The target was a conserved domain protein from Eubacteriales.

Target sequence: MYFSSEYADVQLWKGKSLLTWKKRATFDNYRAPATAALELIRQHGCDMVIDARNGFEDEKEDVEWGFAFLLPEMAKSGCRKVWFIMNEVNDIAEEMDMWTAEFLKYFEVGKVDDPEKIGD

Starting minibinder sequence: QKIKLSLSAQKVFFFKAERYFDNGQIEKAISVLEWIAYRMKDDDEGLKVFLELGKKYKEEKDNDKFYELVERAYNKVEKEKQ

Predicted complex (target, then binder):
């Protein structure tokens, strides 16, 4: 485990930076796990997995930070593909469409409902 | 650092602003609308698109009072451009 908090876990998993959301996070509690996931990408030049099965609506300031800083830094650091793990039925579909549109500016994007569907 | 919002992001935050408005949280609703408008004023078309999105919400939801908030946000941001 590279990083762990009440809100998220971050680890290297199948050679990828795996960010697992556990509960709603805002500001520092959001940005610290996301930054840890970026650190793994910088260290390994790897792709990323975001487990958003416990995903949530984001604060506008955190969305802006993600768009302006996090995603460009991931792209500069060697990430080429990002996987989202999402339940087929969820209450954040519009939020995920927003993130997907932005991620597609930099990355290939995969979507699965089961982490076992993500290969090496 | 300010970014231009994608259409998807604009829709998400318009919807959140409308929810704030419907819940009586007028100050939060205006704050979100202004935040959107500032990120769309980087060219002449951006603020027009913001206003057109607000008009779409008015027509689809029959919510004239929310549209008044959209116009207030537009006018504030447009005035500060001058």
């Amino acid at each position: 485990m590279y990083f762990s908090s009440e809100y998220a876990d971050v680890q290297l998993w199948k050679g990828k930076s795996l960010l697992t959301w556990k509960k709603r996070a805002t500001f520092d509690n959001y940005r610290a796990p996301a930054t840890a996931a970026l650190e793994l990408i910088r260290q390994h030049g790897c792709d990323m997995v975001i487990d958003a099965r416990n995903g949530f609506e984001d604060e506008k300031e955190d969305v802006e930070w993600g768009f302006a800083f996090l995603l460009p830094e991931m792209a500069k650091s060697g990430c080429r593909k990002v996987w989202f793990i999402m339940n087929e039925v969820n209450d954040i579909a519009e939020e995920m469409d927003m993130w997907t549109a932005e991620f597609l500016k930099y990355f290939e994007v995969g979507k699965v409902d089961d982490p076992e569907k993500i290969g090496d | 650092q300010k970014i231009k919002l994608s259409l998807s992001a604009q829709k998400v935050f318009f919807f959140k602003a409308e929810r704030y408005f419907d819940n009586g949280q007028i100050e939060k609703a205006i704050s979100v609308l202004e935040w959107i408008a500032y990120r769309m004023k980087d060219d002449d078309e951006g603020l027009k698109v913001f206003l057109e999105l607000g008009k779409k919400y008015k027509e689809e939801k029959d919510n004239d009072k929310f549209y008044e908030l959209v116009e207030r946000a537009y006018n504030k941001v447009e005035k500060e451009k001058q």

All structures and changes in binding were predicted computationally; none was measured in the laboratory.

## Mutant 1: position 2

The first replacement was K to L at position 2, in a binder loop where the lysine only grazed target E64. The mutant ranked better and became the best design so far. Leucine made equally marginal contact, so the contacts did not explain the gain.

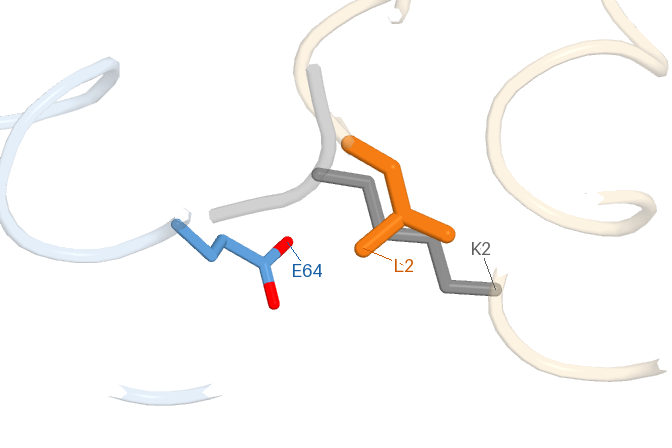
K to L at position 2 beside target E64, with the old side chain gray, the new one orange and the target blue. These views use one predicted model apiece and draw its polar contacts as dashes; the description keeps to bonds found in a majority of the models.

## Mutant 2: position 62

D to G at position 62 altered a binder loop residue with no persistent target contact. Predicted binding was greatly reduced, and the mutant was set aside. No reliable binding arrangement emerged. Glycine can loosen a loop, but the contacts offered no explanation.

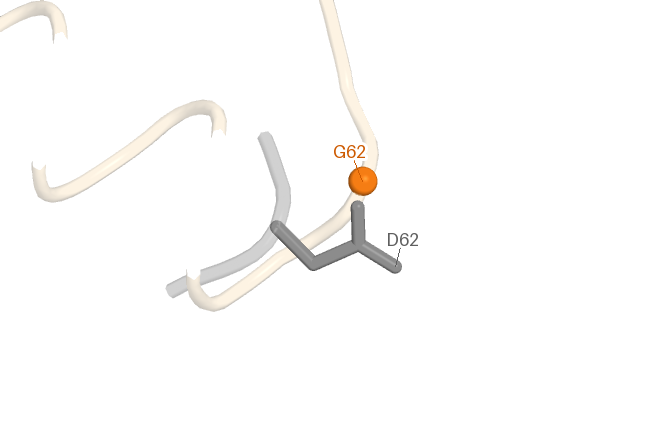
D to G at position 62, superimposed on the earlier design's pose.

## Mutant 3: positions 8, 32, 69 and 78

This mutant combined S to L at position 8, V to E at 32, L to K at 69 and E to I at 78. Binder S8 in helix 1 lay against target M98, and binder V32 in helix 2 against target K60; the two helix 4 residues had no lasting target contact. The mutant ranked far worse and was dropped. Its placement was uncertain. A charge at position 69 may have disturbed the binder's fold, although no replacement was isolated.

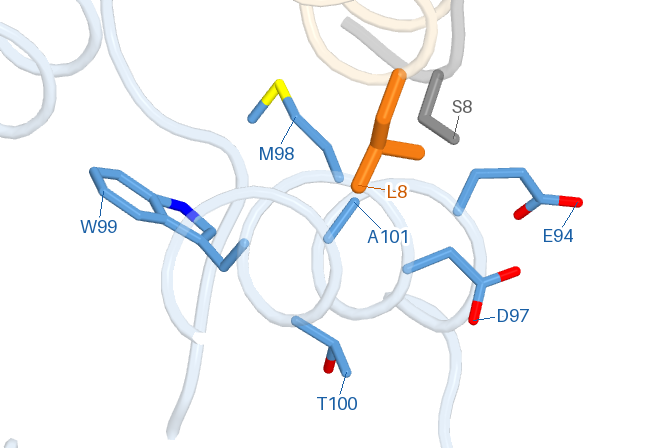
S to L at position 8, overlaid on the earlier pose near target D97, M98 and A101.

## Mutant 4: position 12

V to S at position 12 changed a helix 1 residue nestled against target E94, E95 and M98. Predicted affinity fell sharply, so valine stayed. The binder could no longer be placed with confidence, probably because small, polar serine could not cover the methionine and the glutamates' carbon chains as valine had.

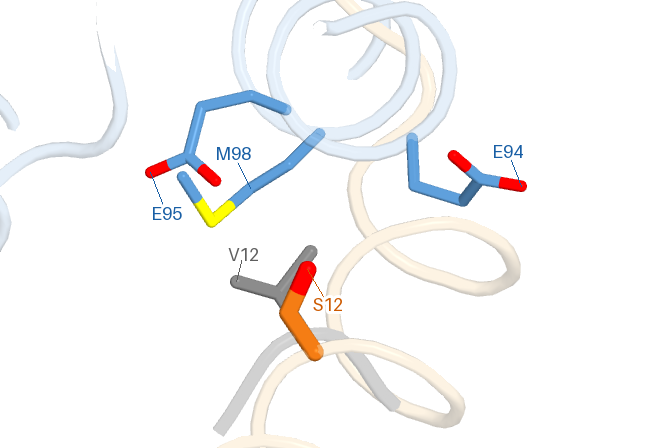
V to S at position 12, overlaid on the earlier pose with target E94, E95 and M98.

## Mutant 5: positions 8, 15 and 38

S to L at position 8 returned with F to K at 15 and Y to E at 38. Of the old binder residues, only S8 consistently touched the target, at M98. The modelled interface improved, and all three replacements were carried forward. Binder L8 reached target D97 as well as M98, binder K15 in helix 1 formed a salt bridge with target E94, and binder E38 in helix 2 found no regular partner. Added packing and charge pairing were both plausible causes.

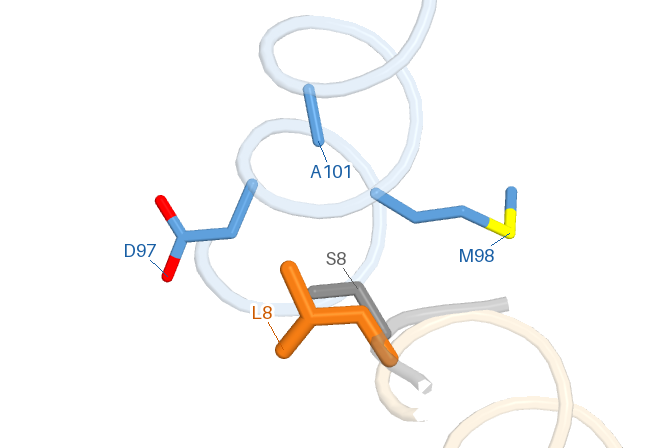
S to L at position 8, with target D97, M98 and A101.

## Mutant 6: positions 28, 31 and 35

Binder helix 2 received K to R at position 28, S to D at 31 and W to Y at 35. Binder K28 had no stable contact, S31 brushed target K60, and binder W35 rested on that lysine while hydrogen bonding to target E64. Predicted binding was much reduced, and none was kept. No dependable complex was obtained; loss of the broad tryptophan ring was one possible cause.

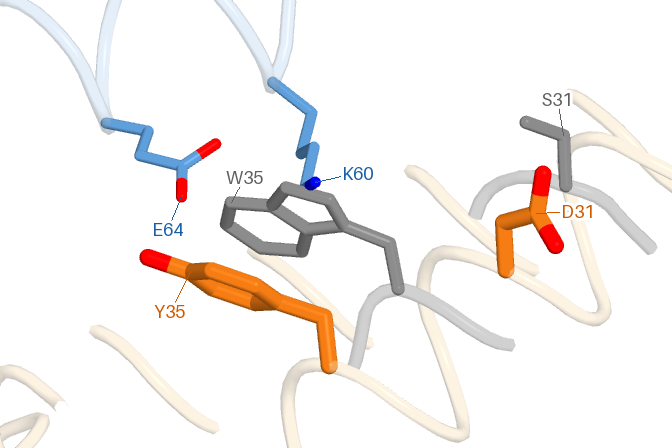
W to Y at position 35 and S to D at 31, with target K60 and E64.

## Mutant 7: positions 15, 35 and 39

K to Y at position 15 accompanied W to R at 35 and R to N at 39. Binder K15 and R39 had formed salt bridges with target E94 and E64, respectively, while binder W35 contacted target K60 and E64. The modelled interface deteriorated severely, and the mutant was discarded. Its binding mode was unresolved, perhaps because two charge pairs were removed while arginine was placed near the target lysine.

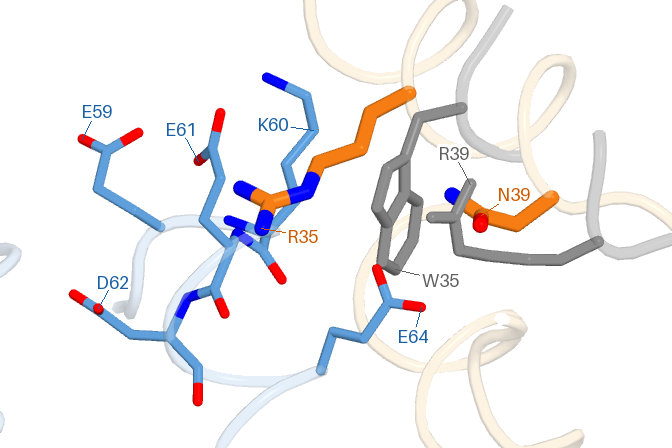
W to R at position 35 and R to N at 39, overlaid on the earlier pose near target K60, E61 and E64.

## Mutant 8: position 35

W to F at position 35 was made alone, changing the residue that covered target K60 and hydrogen bonded to target E64. The mutant ranked far worse, and tryptophan was retained. Phenylalanine touched both residues but could not form the hydrogen bond, and binder F13 lost its contact with target M98. An aromatic ring alone was apparently insufficient: the larger indole may have helped seat the neighbouring helix.

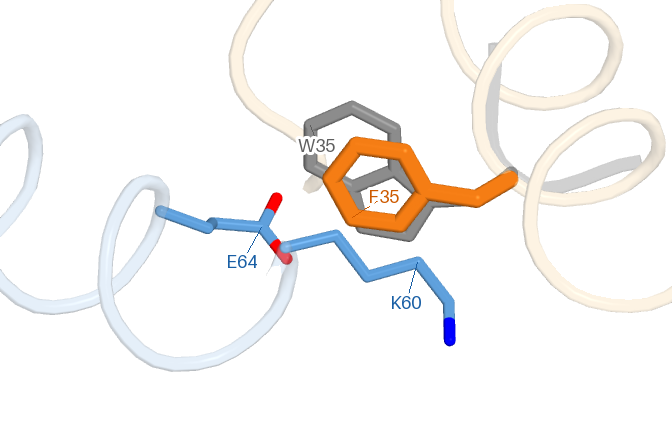
W to F at position 35, with target K60 and E64.

## Mutant 9: positions 2, 3, 31 and 35

The replacements were L to K at position 2, I to W at 3, S to P at 31 and W to R at 35. Binder L2 and S31 were peripheral, whereas loop residue I3 lay against target E64, F67 and A68, and binder W35 engaged target K60 and E64. Predicted affinity dropped steeply, and the set was rejected. No convincing pose remained. Proline could have disrupted helix 2, and arginine could have repelled target K60.

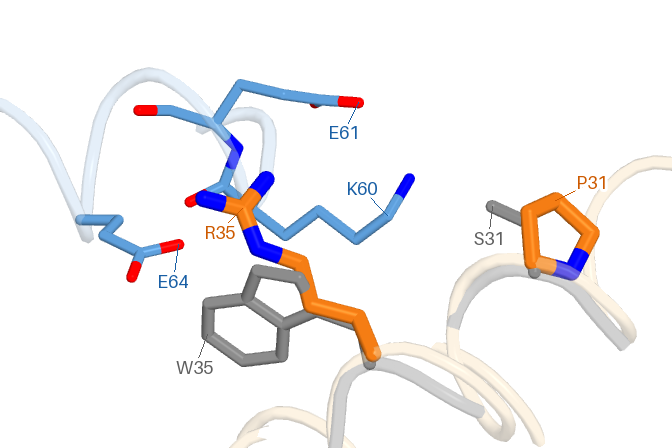
W to R at position 35 and S to P at 31, overlaid on the earlier pose with target K60, E61 and E64.

## Mutant 10: positions 3, 16 and 31

I to L at position 3 was joined by K to G at 16 and S to A at 31. Binder I3 and S31 had the contacts just described; K16, in helix 1, touched target E57, hydrogen bonded to the target D58 backbone and paired with target E95. The combination was predicted to destabilize the complex strongly and was not kept. The binder's placement became uncertain, plausibly because glycine removed that polar network and weakened the helix.

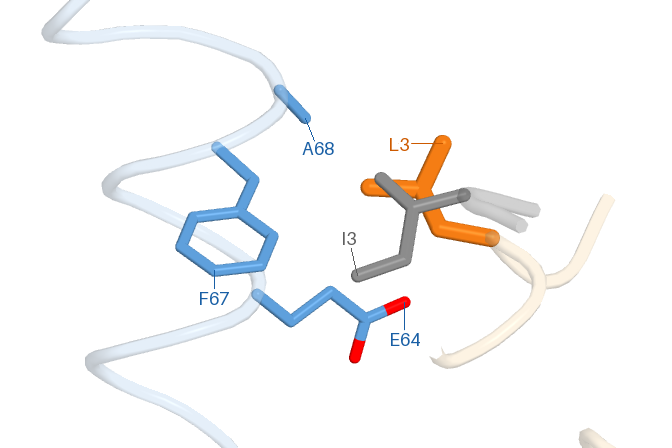
I to L at position 3, with target E64, F67 and A68.

## Mutant 11: positions 12, 20, 28 and 39

This mutant carried V to K at position 12, Y to K at 20, K to N at 28 and R to I at 39. Binder V12 sat against target E94 and M98, binder Y20 grazed target E59, binder K28 lacked a regular partner, and R39 paired with target E64. It ranked far worse and was abandoned. No reliable pose was found. Burying lysine against methionine and losing a salt bridge were both likely liabilities.

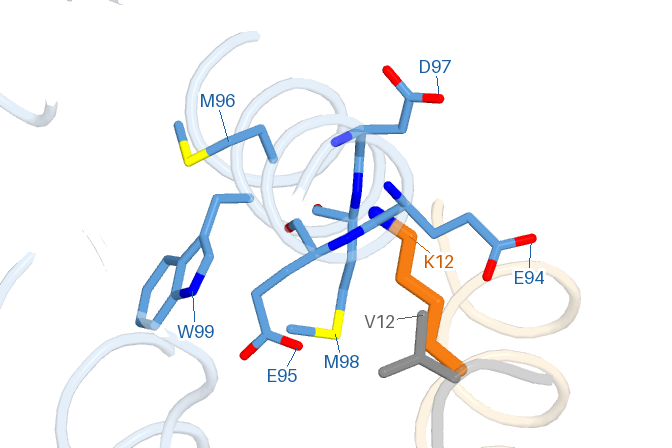
V to K at position 12, overlaid on the earlier pose near target E94, E95 and M98.

## Mutant 12: positions 9, 35 and 65

A to E at position 9 came with W to F at 35 and K to E at 65. Binder A9 in helix 1 touched target M98, binder W35 met target K60 and E64, and binder K65 in helix 4 had no lasting contact. Predicted binding was greatly reduced, leaving the best design so far in place. Binder E9 still touched the methionine but approached the like-charged target E102, F35 of the binder offered only packing, and I3 lost its target contacts. Repulsion may have compounded the loss of tryptophan, despite new bonds from binder K11 and Y20 to target E94 and E59, respectively.

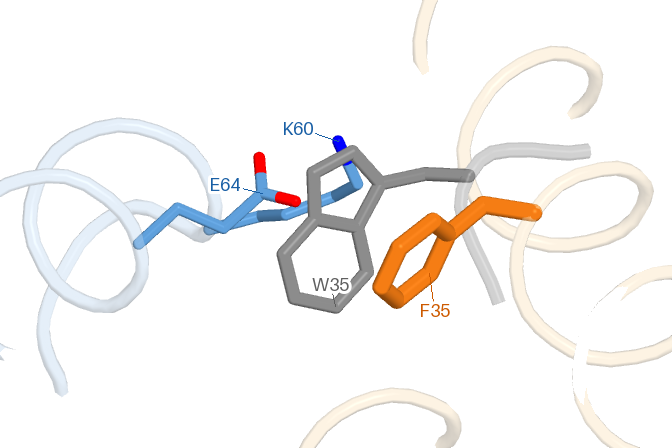
W to F at position 35, shown with target K60 and E64.

## Mutant 13: positions 16, 31 and 35

K to Y at position 16, S to Q at 31 and W to D at 35 altered the residue facing target E57, D58 and E95 and two near target K60. The modelled interface deteriorated markedly, and none was adopted. Binder Y16 packed widely but exchanged the salt bridge to target E95 for a hydrogen bond. Binder D35 paired with target K60 but lay close to target E64, while binder Q31 and I3 were disengaged. The new contacts apparently could not offset a poorer match to this acidic surface and the missing indole.

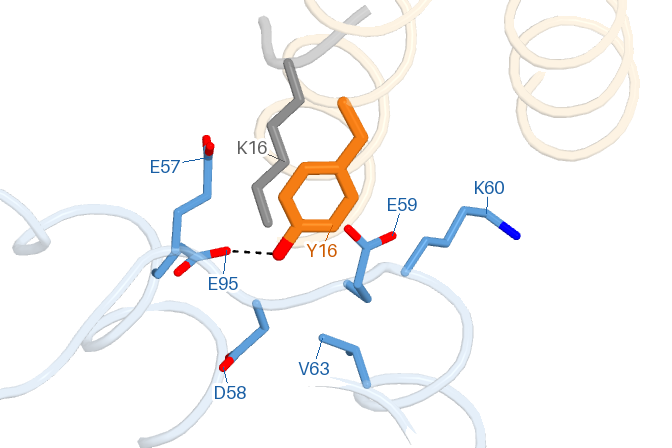
K to Y at position 16, with target E57, D58, K60, V63 and E95.

## Mutant 14: positions 3, 16 and 32

I to Y at position 3 was combined with K to R at 16 and V to E at 32. The isoleucine had touched target E64, F67 and A68, the lysine target E57, D58 and E95, and the valine, lightly, target K60. Predicted binding was essentially unchanged, and the mutant was not carried forward. Binder Y3 added hydrogen bonds to target E64 and E102, binder R16 bridged target E57 and E95, and binder E32 paired with target K60; binder W35 lost its hydrogen bond. The cost of stripping water from polar groups may have cancelled the gains.

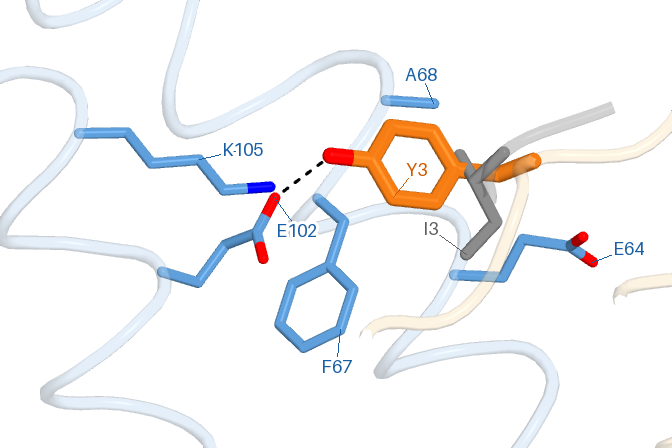
I to Y at position 3, with target E64, F67, A68, E102 and K105.

## Mutant 15: positions 20, 31 and 35

Y to N at position 20 accompanied S to Q at 31 and W to D at 35. The first two old residues only skimmed target E59 and K60, respectively, whereas the tryptophan engaged target K60 and E64. Predicted affinity fell heavily, and the mutant was discarded. The complex could not be modelled confidently, again consistent with a need for tryptophan.

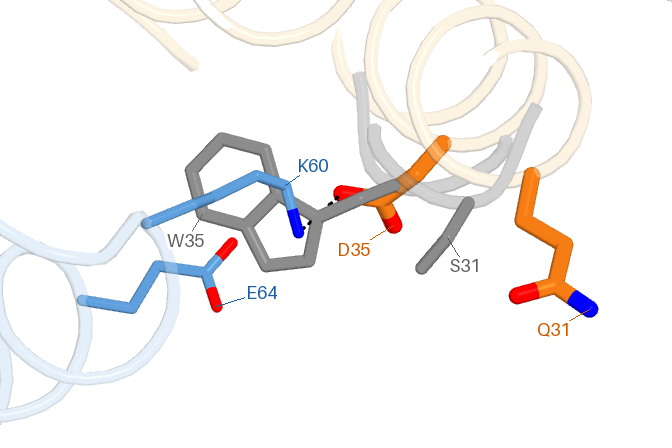
W to D at position 35 and S to Q at 31, with target K60 and E64.

## Mutant 16: positions 2, 13 and 31

The replacements were L to S at position 2, F to Q at 13 and S to A at 31. Binder L2 and S31 made only glancing contacts, but F13 in helix 1 lay against target K60, V63 and M98. This mutant ranked far worse and was dropped. The binder shifted, and none of the new residues held a target contact. Loss of the phenylalanine as a hydrophobic anchor was the likeliest cause.

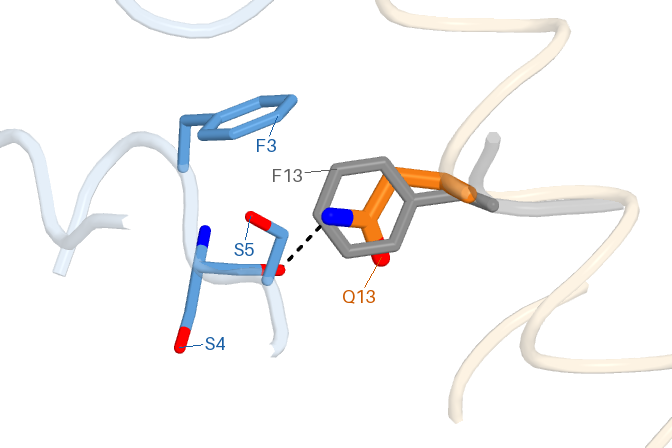
F to Q at position 13, with the old binder overlaid on the new pose near target F3, S4 and S5.

## Mutant 17: positions 3, 15, 16 and 62

I to Y at position 3, K to N at 15, K to R at 16 and D to G at 62 were made together. Binder I3 had touched target E64, F67 and A68, and binder K15 and K16 had paired with target E94 and E95, respectively; binder D62 lacked a partner. The combination was predicted to stabilize the complex and was kept. Binder Y3 lay against target F67, A68 and E102 and hydrogen bonded to target E102 and K105. Binder R16 bridged target E57 and E95, and binder N15 hydrogen bonded to target E94. These contacts probably helped, although Y3 and R16 had brought no net gain in mutant 14. Binder W35 lost its hydrogen bond, suggesting that its bulk mattered more. The contacts did not explain why glycine at 62, so damaging alone, was tolerated here.

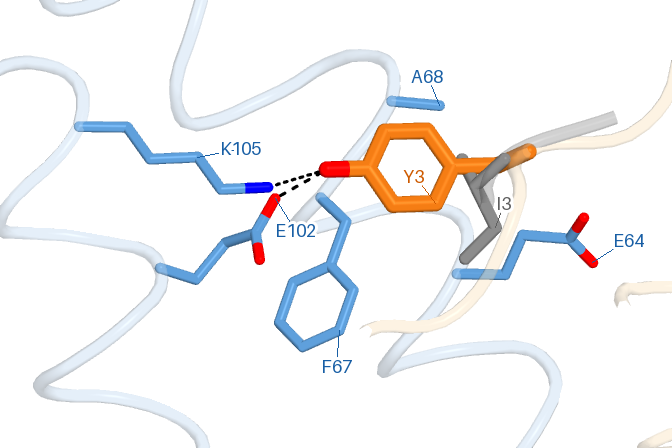
I to Y at position 3, among target E64, F67, A68, E102 and K105.

## What the predictions favored

Mutant 17 was the best design overall, ranking far better than the start, with a confidently predicted interface. It differed from the start at binder L2, Y3, L8, N15, R16, E38 and G62.

Final sequence: QLYKLSLLAQKVFFNRAERYFDNGQIEKAISVLEWIAERMKDDDEGLKVFLELGKKYKEEKGNDKFYELVERAYNKVEKEKQ

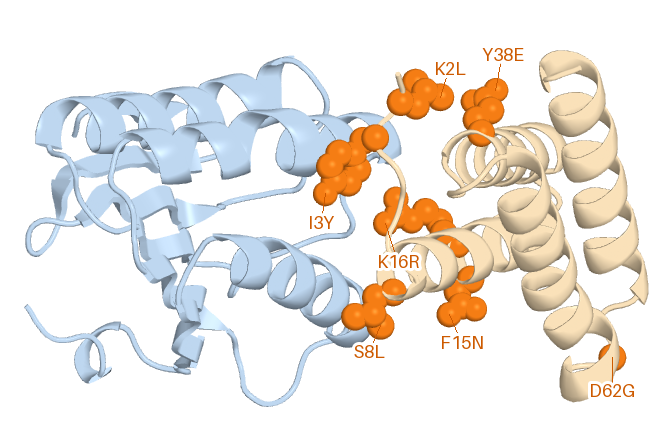
The final complex, with the target pale blue, the binder pale orange and side chains that differ from the start as orange spheres.

The predictions favored a nonpolar face on binder helix 1, comprising L8, a small A9, V12 and an aromatic F13, over target M98. Around it, positive binder side chains matched the acidic target: R16 met target E57 and E95, binder R19 met target E57, and binder R39 met target E64. The better designs also offered target E94 a polar partner at position 15 and kept tryptophan at 35 against target K60. In the best, tyrosine at 3 combined packing with hydrogen bonding.

The clearest things to avoid at the interface were serine at position 12 and phenylalanine at 35, each of which greatly reduced predicted binding alone. Combined replacements argued less directly against any other residue tried at 35, a polar residue at 13, an acid at 9, proline within helix 2 and loss of positive charge at 16 or 39.